Fitting a minibinder to a YkgJ family cysteine cluster protein

The surface covered by our binder was a patch of helices and loops, with hydrophobic side chains in the middle and charged ones around the rim. It belonged to a YkgJ family cysteine cluster protein from Streptosporangiaceae. All structures and binding outcomes here were computed, not measured.

The target, possibly a single domain: MTETQQGGPSSDGPAPVSRWAAVADAELATLYARIPQVACQGLCGPVDCTDDIGMGPRERQRLRQAGVAMPTREQAKQRAAAQGQGPCPALEEGRCSAYEVRPAICRIYSATEGMACPHGCPVIDSRPLSRAEAFALVDAAAAAGTSRTATSAAAFQHQLDSDVGRVVVHWQTRDQQIRRDRSRHTPPAS

The starting minibinder, 85 residues long: SSEKEERERKRTIKSIKKILDKIEMVIEAKLEELAGGGGEKAAILQILRSVLNEAQDQFSEDMSLEELESFYKDLQDFLRVVEKQ

The two are predicted to dock like this:
């Protein structure tokens, strides 16, 4: 990458788009830093990565800026109606061609409990995210650059208090209780 | 009587299987409607699909009637939330 073109000095230009993007990128960097890294082995095929990936508007823009021919929402709808799901445009020979700018959903998919990489790529040096953590991160990433983006712990808790957050937390809690009960039981002898 | 309780168990098990299938159908239909362009809603639905897979793994026909009834009630809440997405 060339030297930054932080323009400050010359720009009386259209600062709002530039400011929105800068704010969104800073927020995304904060959010993505909370997602564990995965040792990707580059083993994906078309069935692993499709063009129906959900992402926020800044995330989509970053993919396009990285050279990924990501369709617009309307284009994706037309393609799906005519042909069904297609492969993700960023999939090249088993791996994402835009790995460093992957949307939150792509990052949490291999790093979240119950959503592990189907090819066995492990999480590096950390535990996987819980589903509740993953929900809060994806929801926040989709709102990056808006007044609703939440990067603090209090704002994450607010997202978990939503109807969806409540369901995600409930089933996670239920799973944790079942695991505790199983770890304490031996099969009855009688 | 224990025959009445066993019939209630069988009815509840059948209801659980039906509602699990319905939650899956609603999630998949909403994802198809979004057709790769849904932004955060599509991502949230994908997380909810993972939650559904967990619920399916938790279900056991060996659960007590009380456990089955509680499980069914929790699935009704899950379905209600998914339908609003």
């Amino acid at each position: 990458m060339t030297e930054t073109q932080q323009g400050g000095p010359s720009s009386d230009g259209p600062a709002p788009v530039s400011r929105w993007a800068a704010v969104a990128d800073a927020e995304l960097a904060t959010l993505y830093a909370r997602i564990p890294q995965v040792a990707c082995q580059g083993l994906c095929g078309p069935v692993d990565c499709t063009d129906d990936i959900g992402m926020g508007p800044r995330e989509r823009q970053r993919l396009r800026q990285a050279g990924v021919a990501m369709p617009t929402r309307e284009q994706a709808k037309q393609r799906a109606a005519a042909q069904g799901q297609g492969p993700c445009p960023a999939l090249e020979e088993g791996r994402c061609s835009a790995y460093e700018v992957r949307p939150a959903i792509c990052r949490i998919y291999s790093a979240t409990e119950g959503m592990a990489c189907p090819h066995g790529c492990p999480v590096i040096d950390s535990r996987p995210l819980s589903r509740a953590e993953a929900f809060a991160l994806v929801d926040a990433a989709a709102a990056a650059g808006t007044s609703r983006t939440a990067t603090s712990a209090a704002a994450f808790q607010h997202q978990l208090d939503s109807d969806v957050g409540r369901v995600v937390v409930h089933w996670q809690t239920r799973d944790q209780q079942i695991r505790r009960d199983r770890s304490r039981h031996t099969p009855p002898a009688s | 009587s224990s025959e009445k309780e066993e019939r209630e168990r069988k009815r509840t098990i059948k209801s659980i299987k039906k509602i699990l299938d319905k939650i899956e159908m609603v999630i998949e239909a909403k994802l198809e409607e979004l057709a790769g362009g849904g932004g955060e809603k599509a991502a949230i639905l994908q997380i909810l699909r993972s939650v559904l897979n967990e619920a399916q793994d938790q279900f056991s026909e060996d659960m007590s009637l009380e456990e089955l009834e509680s499980f069914y009630k929790d699935l009704q809440d899950f379905l209600r939330v998914v339908e609003k997405q």

The binder's second and third helices lay across that patch, helped by the loop before helix 2. A script changed binder residues, and each variant was compared with the incumbent, the best design so far.

We began with L34→V, L48→K and F78→L. L34, in helix 1, had no lasting contact; L48, in helix 2, rested on target V164; F78, in helix 3, lay against target V167 and W171. The variant was predicted to bind far worse. No reliable complex emerged, perhaps because a charge and a smaller side chain suited this hydrophobic patch poorly.

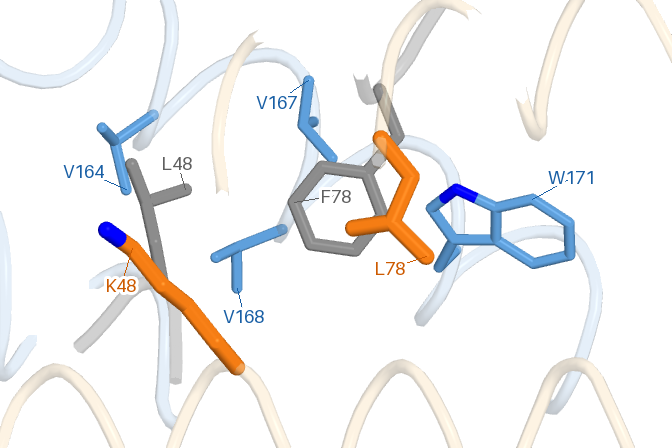
L48→K and F78→L near target V164, V167 and W171, with old side chains gray, new ones orange and target residues blue. In every panel, a dashed line is a polar contact in that particular model; the discussion ignores those that don't recur across predictions.

Next came R49→E in helix 2 and Q85→W at the binder's tail. R49 had no steady partner, while Q85 touched target V164. The computed consequence for complex formation was a large loss. The binder could not be placed with confidence, leaving the charge reversal and the bulky ring both suspect.

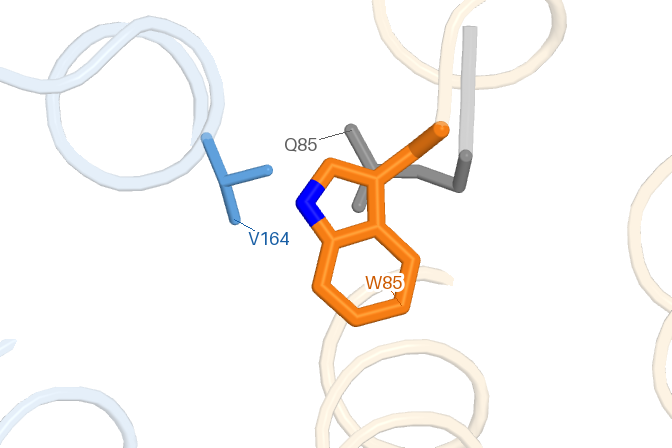
Q85→W beside target V164, overlaid on the incumbent's pose.

We tried Q46→E and S70→R. Q46, in helix 2, grazed target D52, I53, G54 and I105; S70, in helix 3, had no regular contact. Modelled binding dropped sharply. The binder adopted a different pose, with E46 brushing target Q61 and R70 still unengaged. Repulsion from target D52 may have disfavored the original placement.

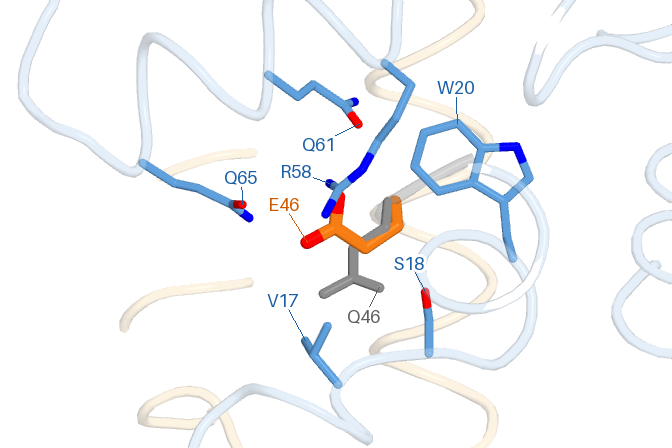
Q46→E near target W20, R58 and Q61, with the old binder overlaid on the new pose.

L48→R and V51→N altered helix 2, where L48 met target V164 and V51 met target V168 and W171. This variant was expected to bind much more weakly. Its placement was uncertain; polar groups probably made poor substitutes against those nonpolar partners.

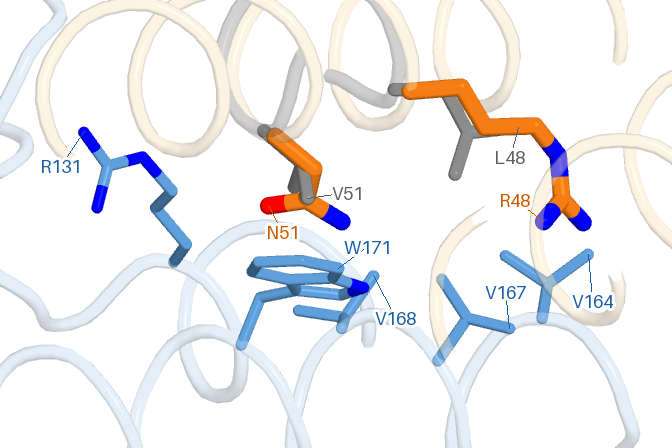
L48→R and V51→N near target V164, V168 and W171, overlaid on the incumbent's pose.

In helix 3 we had F71→Y and V81→Y. F71 leaned on target W171 and R174, and V81 on target D163, V164 and V167. The prediction was a heavy loss, without a dependable structure. An added hydroxyl at 71 or a ring at 81 may have been hard to accommodate.

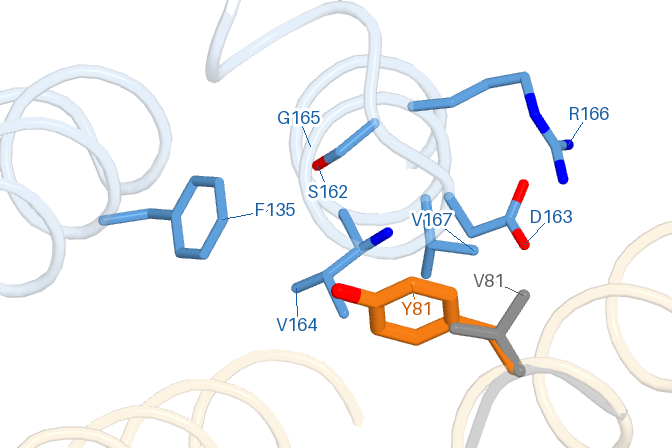
V81→Y near target D163, V164 and V167, overlaid on the incumbent's pose.

Then came S50→Q, M63→D and D77→E. S50, in helix 2, touched target M115 and hydrogen-bonded to target R131 and the G114 backbone. Loop residue M63 skimmed target R174, and D77 in helix 3 skimmed target V167. Binding fell steeply in the model, and no pose was convincing. Glutamine may have been too long for serine's close-range bonds.

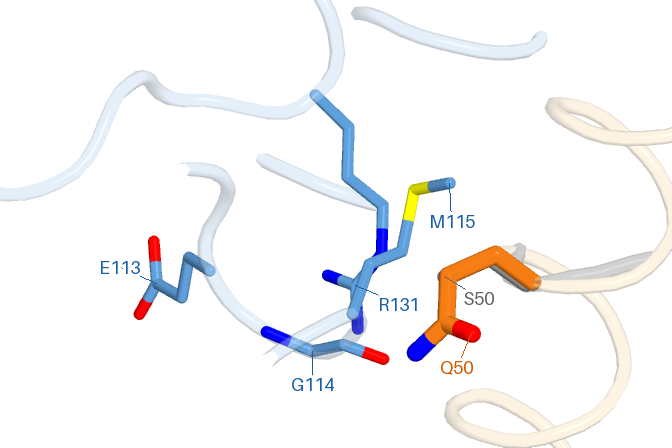
S50→Q near target G114, M115 and R131, overlaid on the incumbent's pose.

G37→Q, Q58→I and V81→I came together. The loop's G37 had a backbone hydrogen bond to target R73, Q58 in helix 2 lay against target W171 and R174, and V81 met target D163, V164 and V167. The variant was predicted to bind worse. Q37 only brushed its neighbors, I81 kept valine's partners, and I58 met target W171, D175 and I178, with a backbone bond to R182. Losing the loop's bond may have outweighed those additions.

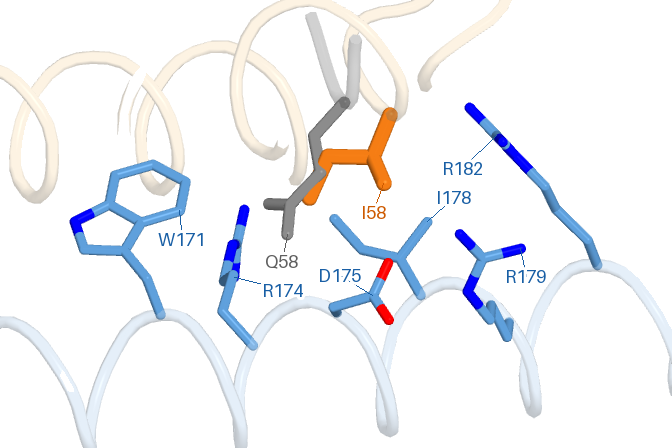
Q58→I among target W171, D175, I178 and R182.

The same R73-bonded glycine and W171-facing glutamine then became G37→W and Q58→R. The computed result was a gain, and this variant became the incumbent. W37 lay against target R60, T72 and R73, while R58 touched target W171 and hydrogen-bonded to its backbone. Binder G38 also gained a backbone bond with target M55. Tryptophan plausibly suited the flat faces of the arginines, and R58 offered both reach and a donor, but their contributions could not be separated.

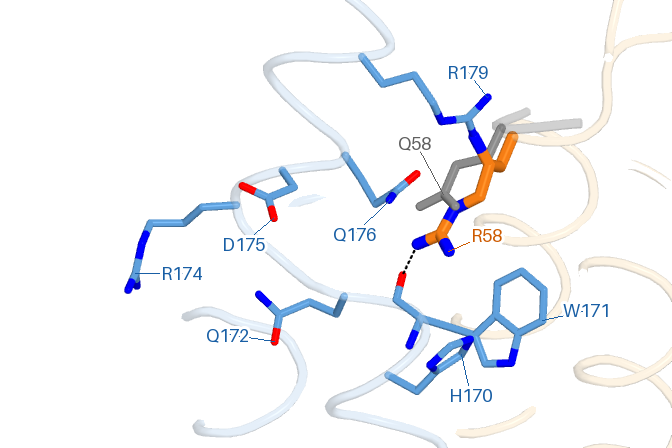
Q58→R near target H170, W171 and Q172.

On that background we tried L48→W and R58→D, replacing the leucine on target V164 and the arginine bonded to target W171. Predicted binding plunged, leaving no trustworthy complex. Aspartate could not donate that bond, and tryptophan may have crowded V164.

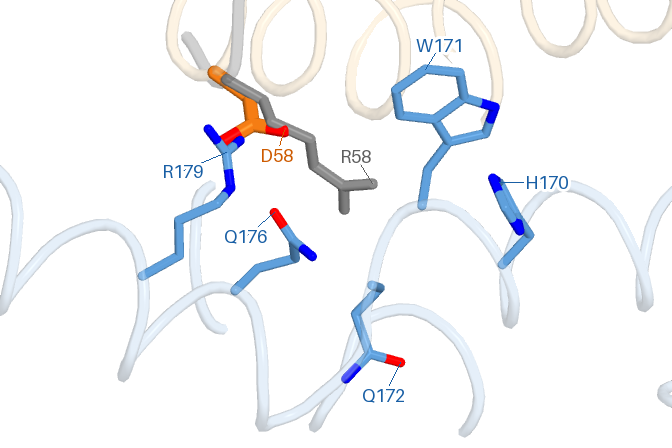
R58→D near target W171 and Q172, overlaid on the incumbent's pose.

G39→Y was paired with L48→W. G39, in the loop, lightly touched target G54 and M55, while L48 sat on target V164. The variant was expected to bind far worse. With no settled pose, I could only suspect too much bulk at one or both sites.

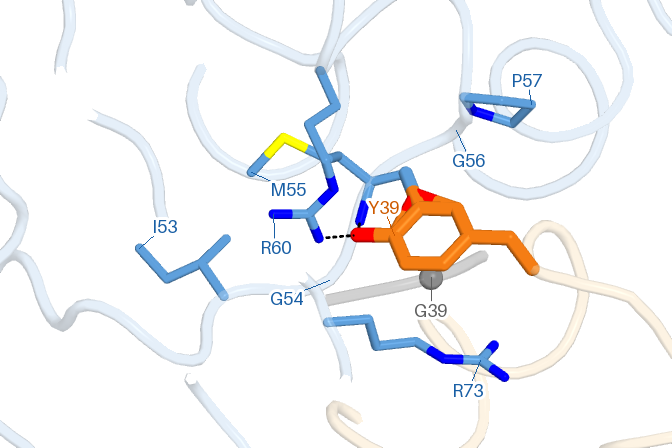
G39→Y near target G54, M55 and R60.

Next were A35→P, R58→L and F78→L. Loop residue A35 grazed target A76, K77 and A80; R58 bonded to target W171; F78 touched target V167 and W171. The modelled effect was a large loss, with the binder's position unresolved. Proline may have constrained the loop, while the leucines gave up a donor and an aromatic ring.

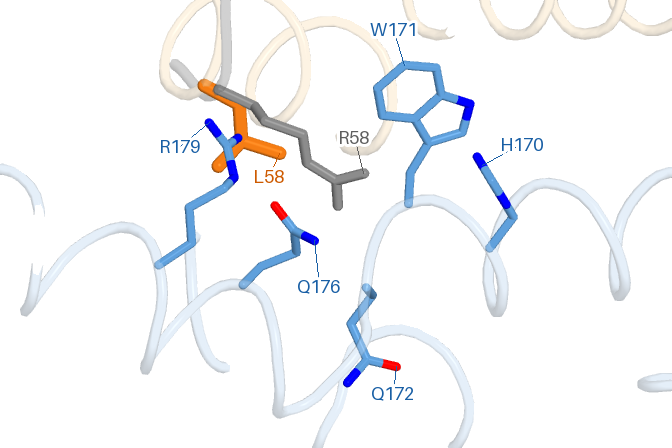
R58→L near target W171 and Q172, overlaid on the incumbent's pose.

We tried G38→D, I47→V and F71→Y. G38 made backbone bonds with target M55 and R60, I47 in helix 2 nestled against target I108, F135 and V138, and F71 touched target W171. Computed binding dropped a long way, and no credible arrangement appeared. The loop may have needed glycine's flexibility, or valine may have underfilled the hydrophobic site.

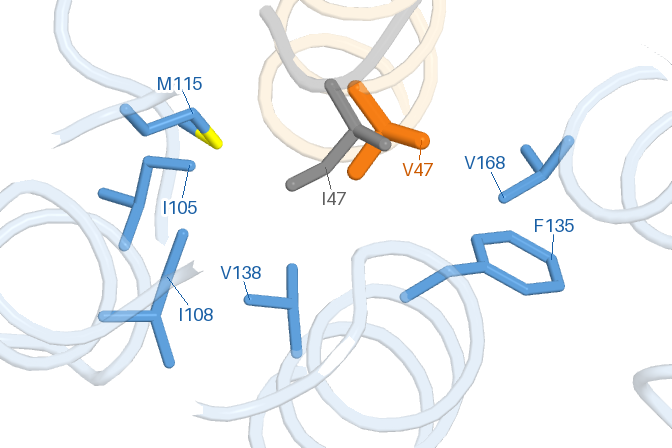
I47→V near target I108, F135 and V138, overlaid on the incumbent's pose.

Then came A35→L, Q46→Y and S70→D. A35 skimmed target A76, K77 and A80; Q46 touched target I105 and bonded to the D52 backbone; S70 had no steady partner. The variant was predicted to bind better and took over as incumbent. L35 reached target Q85, and Y46 hydrogen-bonded to target D52 while lying against I105 and Y109. D70 remained unengaged. Binder I47, S50 and E54 gained contacts with target A134, R131 and T173, respectively. Tyrosine's ring and hydroxyl seemed suited to this mixed surface, though that change was never tested alone.

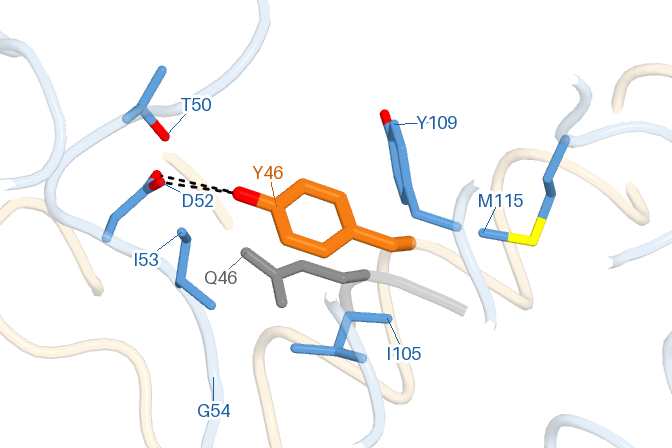
Q46→Y among target D52, I105 and Y109.

I47→V, F71→L and F78→V followed. I47 now met target I108, M115, A134, F135 and V138; both phenylalanines touched target W171, and F78 also V167. The calculated consequence was a severe loss, with no reliable pose. Shrinking all three probably left gaps in the hydrophobic contact.

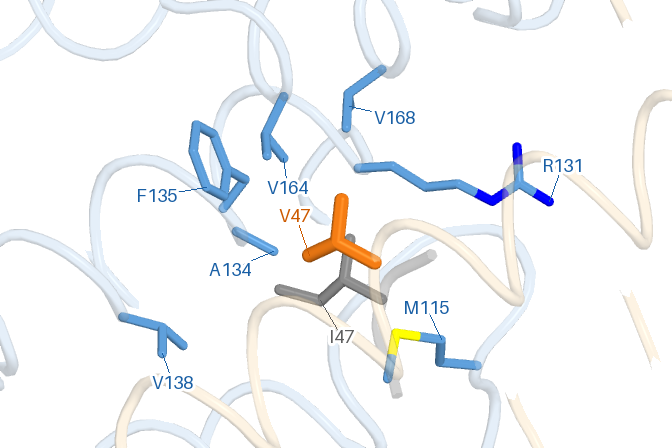
I47→V near target M115, F135 and V138, overlaid on the incumbent's pose.

We tried W37→Q, G38→Q and F78→Y. W37 rested on target R60, T72 and R73, G38 brushed target D52, I53 and G54, and F78 met target V167 and W171. Binding declined steeply in the model, which found no clear placement. Losing tryptophan's broad face was one possible cause, alongside a stiffer loop or a buried hydroxyl.

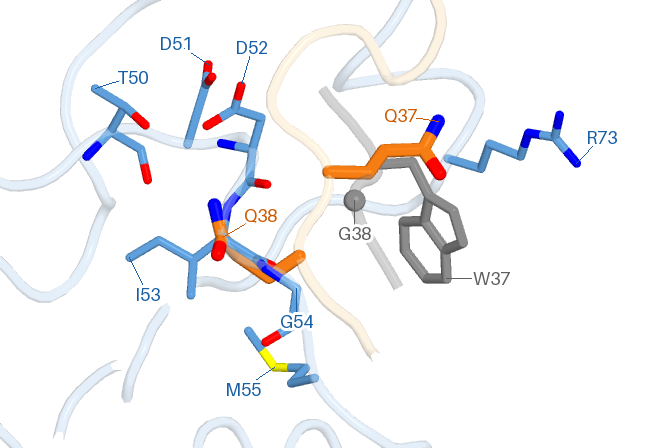
W37→Q and G38→Q near target D52, G54 and R73, overlaid on the incumbent's pose.

I44→S and R58→L both fell in helix 2. I44 touched target F135, and R58 bonded to the backbone of target W171 and Q172. The variant was expected to bind far more weakly, and its pose was doubtful. Serine presumably covered F135 poorly, and leucine could not supply those bonds.

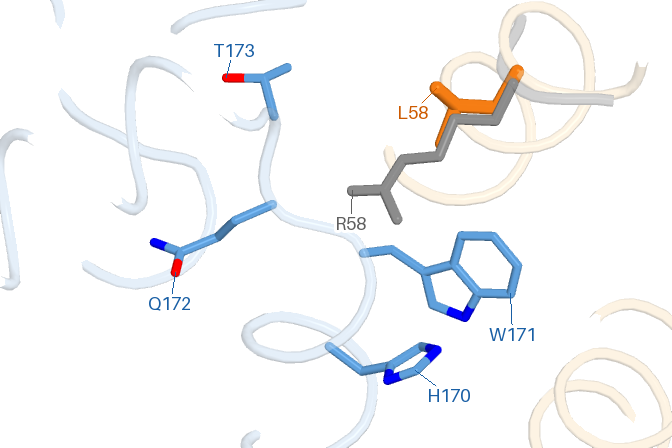
R58→L near target W171, Q172 and T173, overlaid on the incumbent's pose.

I47→Y and F78→R replaced the isoleucine in the target's hydrophobic site around F135 and the ring against target V167 and W171. The predicted effect was a major loss. No dependable complex formed; tyrosine may have fitted badly, and arginine put a charge against nonpolar partners.

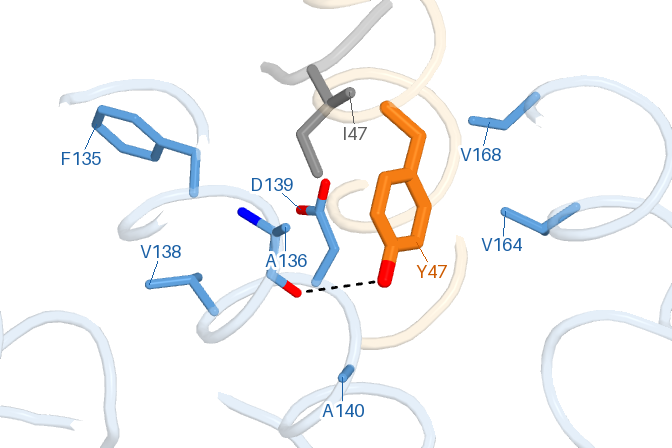
I47→Y near target F135, V138 and V168.

We tried R49→K and F71→M, where R49 grazed target Y109 and F71 touched target W171. Modelled binding fell sharply. K49 had no lasting contact and M71 still met W171, but binder F78 lost target W171 and binder L35 lost target Q85. The ring at 71 may have supported its neighbors, though the contacts hardly explained so large a drop.

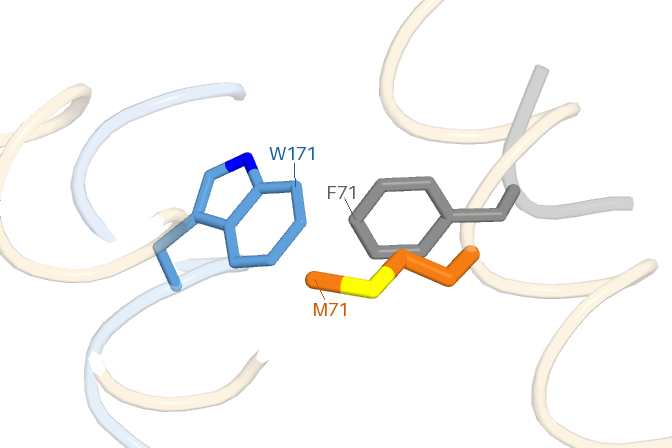
F71→M beside target W171.

The best design therefore carried A35→L, G37→W, Q46→Y, Q58→R and S70→D. It was predicted to bind far better than the start, with a confidently modelled interface.

Its sequence was: SSEKEERERKRTIKSIKKILDKIEMVIEAKLEELLGWGGEKAAILYILRSVLNEAQDRFSEDMSLEELEDFYKDLQDFLRVVEKQ

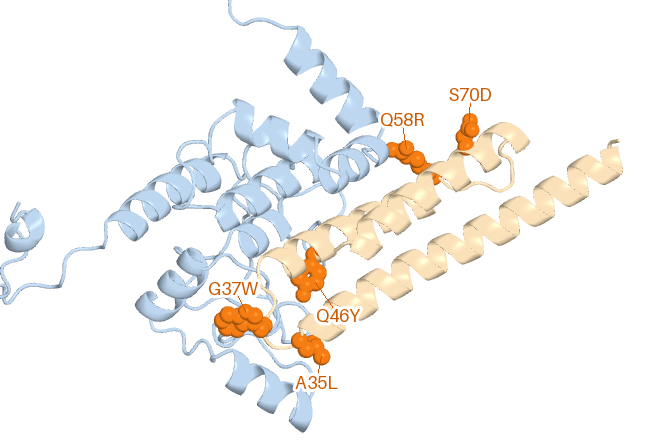
The final complex, target pale blue and binder pale orange, with side chains that differ from the start as orange spheres.

So what did this target want? The predictions favored a hydrophobic center: binder I44 and I47 at target F135, and binder V51, F71, L75, F78 and V81 along the target helix bearing V164, V167 and W171. Around it they favored hydrogen bonders, with small S50 and acidic E54 at target R131, D74 at target H170, and long R58 at the backbone of target W171 and Q172. At the edge they favored aromatics, W37 against target R60 and R73 and Y46 beside target D52, with L35 reaching target Q85.

They argued against shrinking or charging the hydrophobic center, replacing binder L48 or the loop glycines 38 and 39, and putting an acid at binder 46. Since every variant combined changes, those preferences remained inferences about individual positions.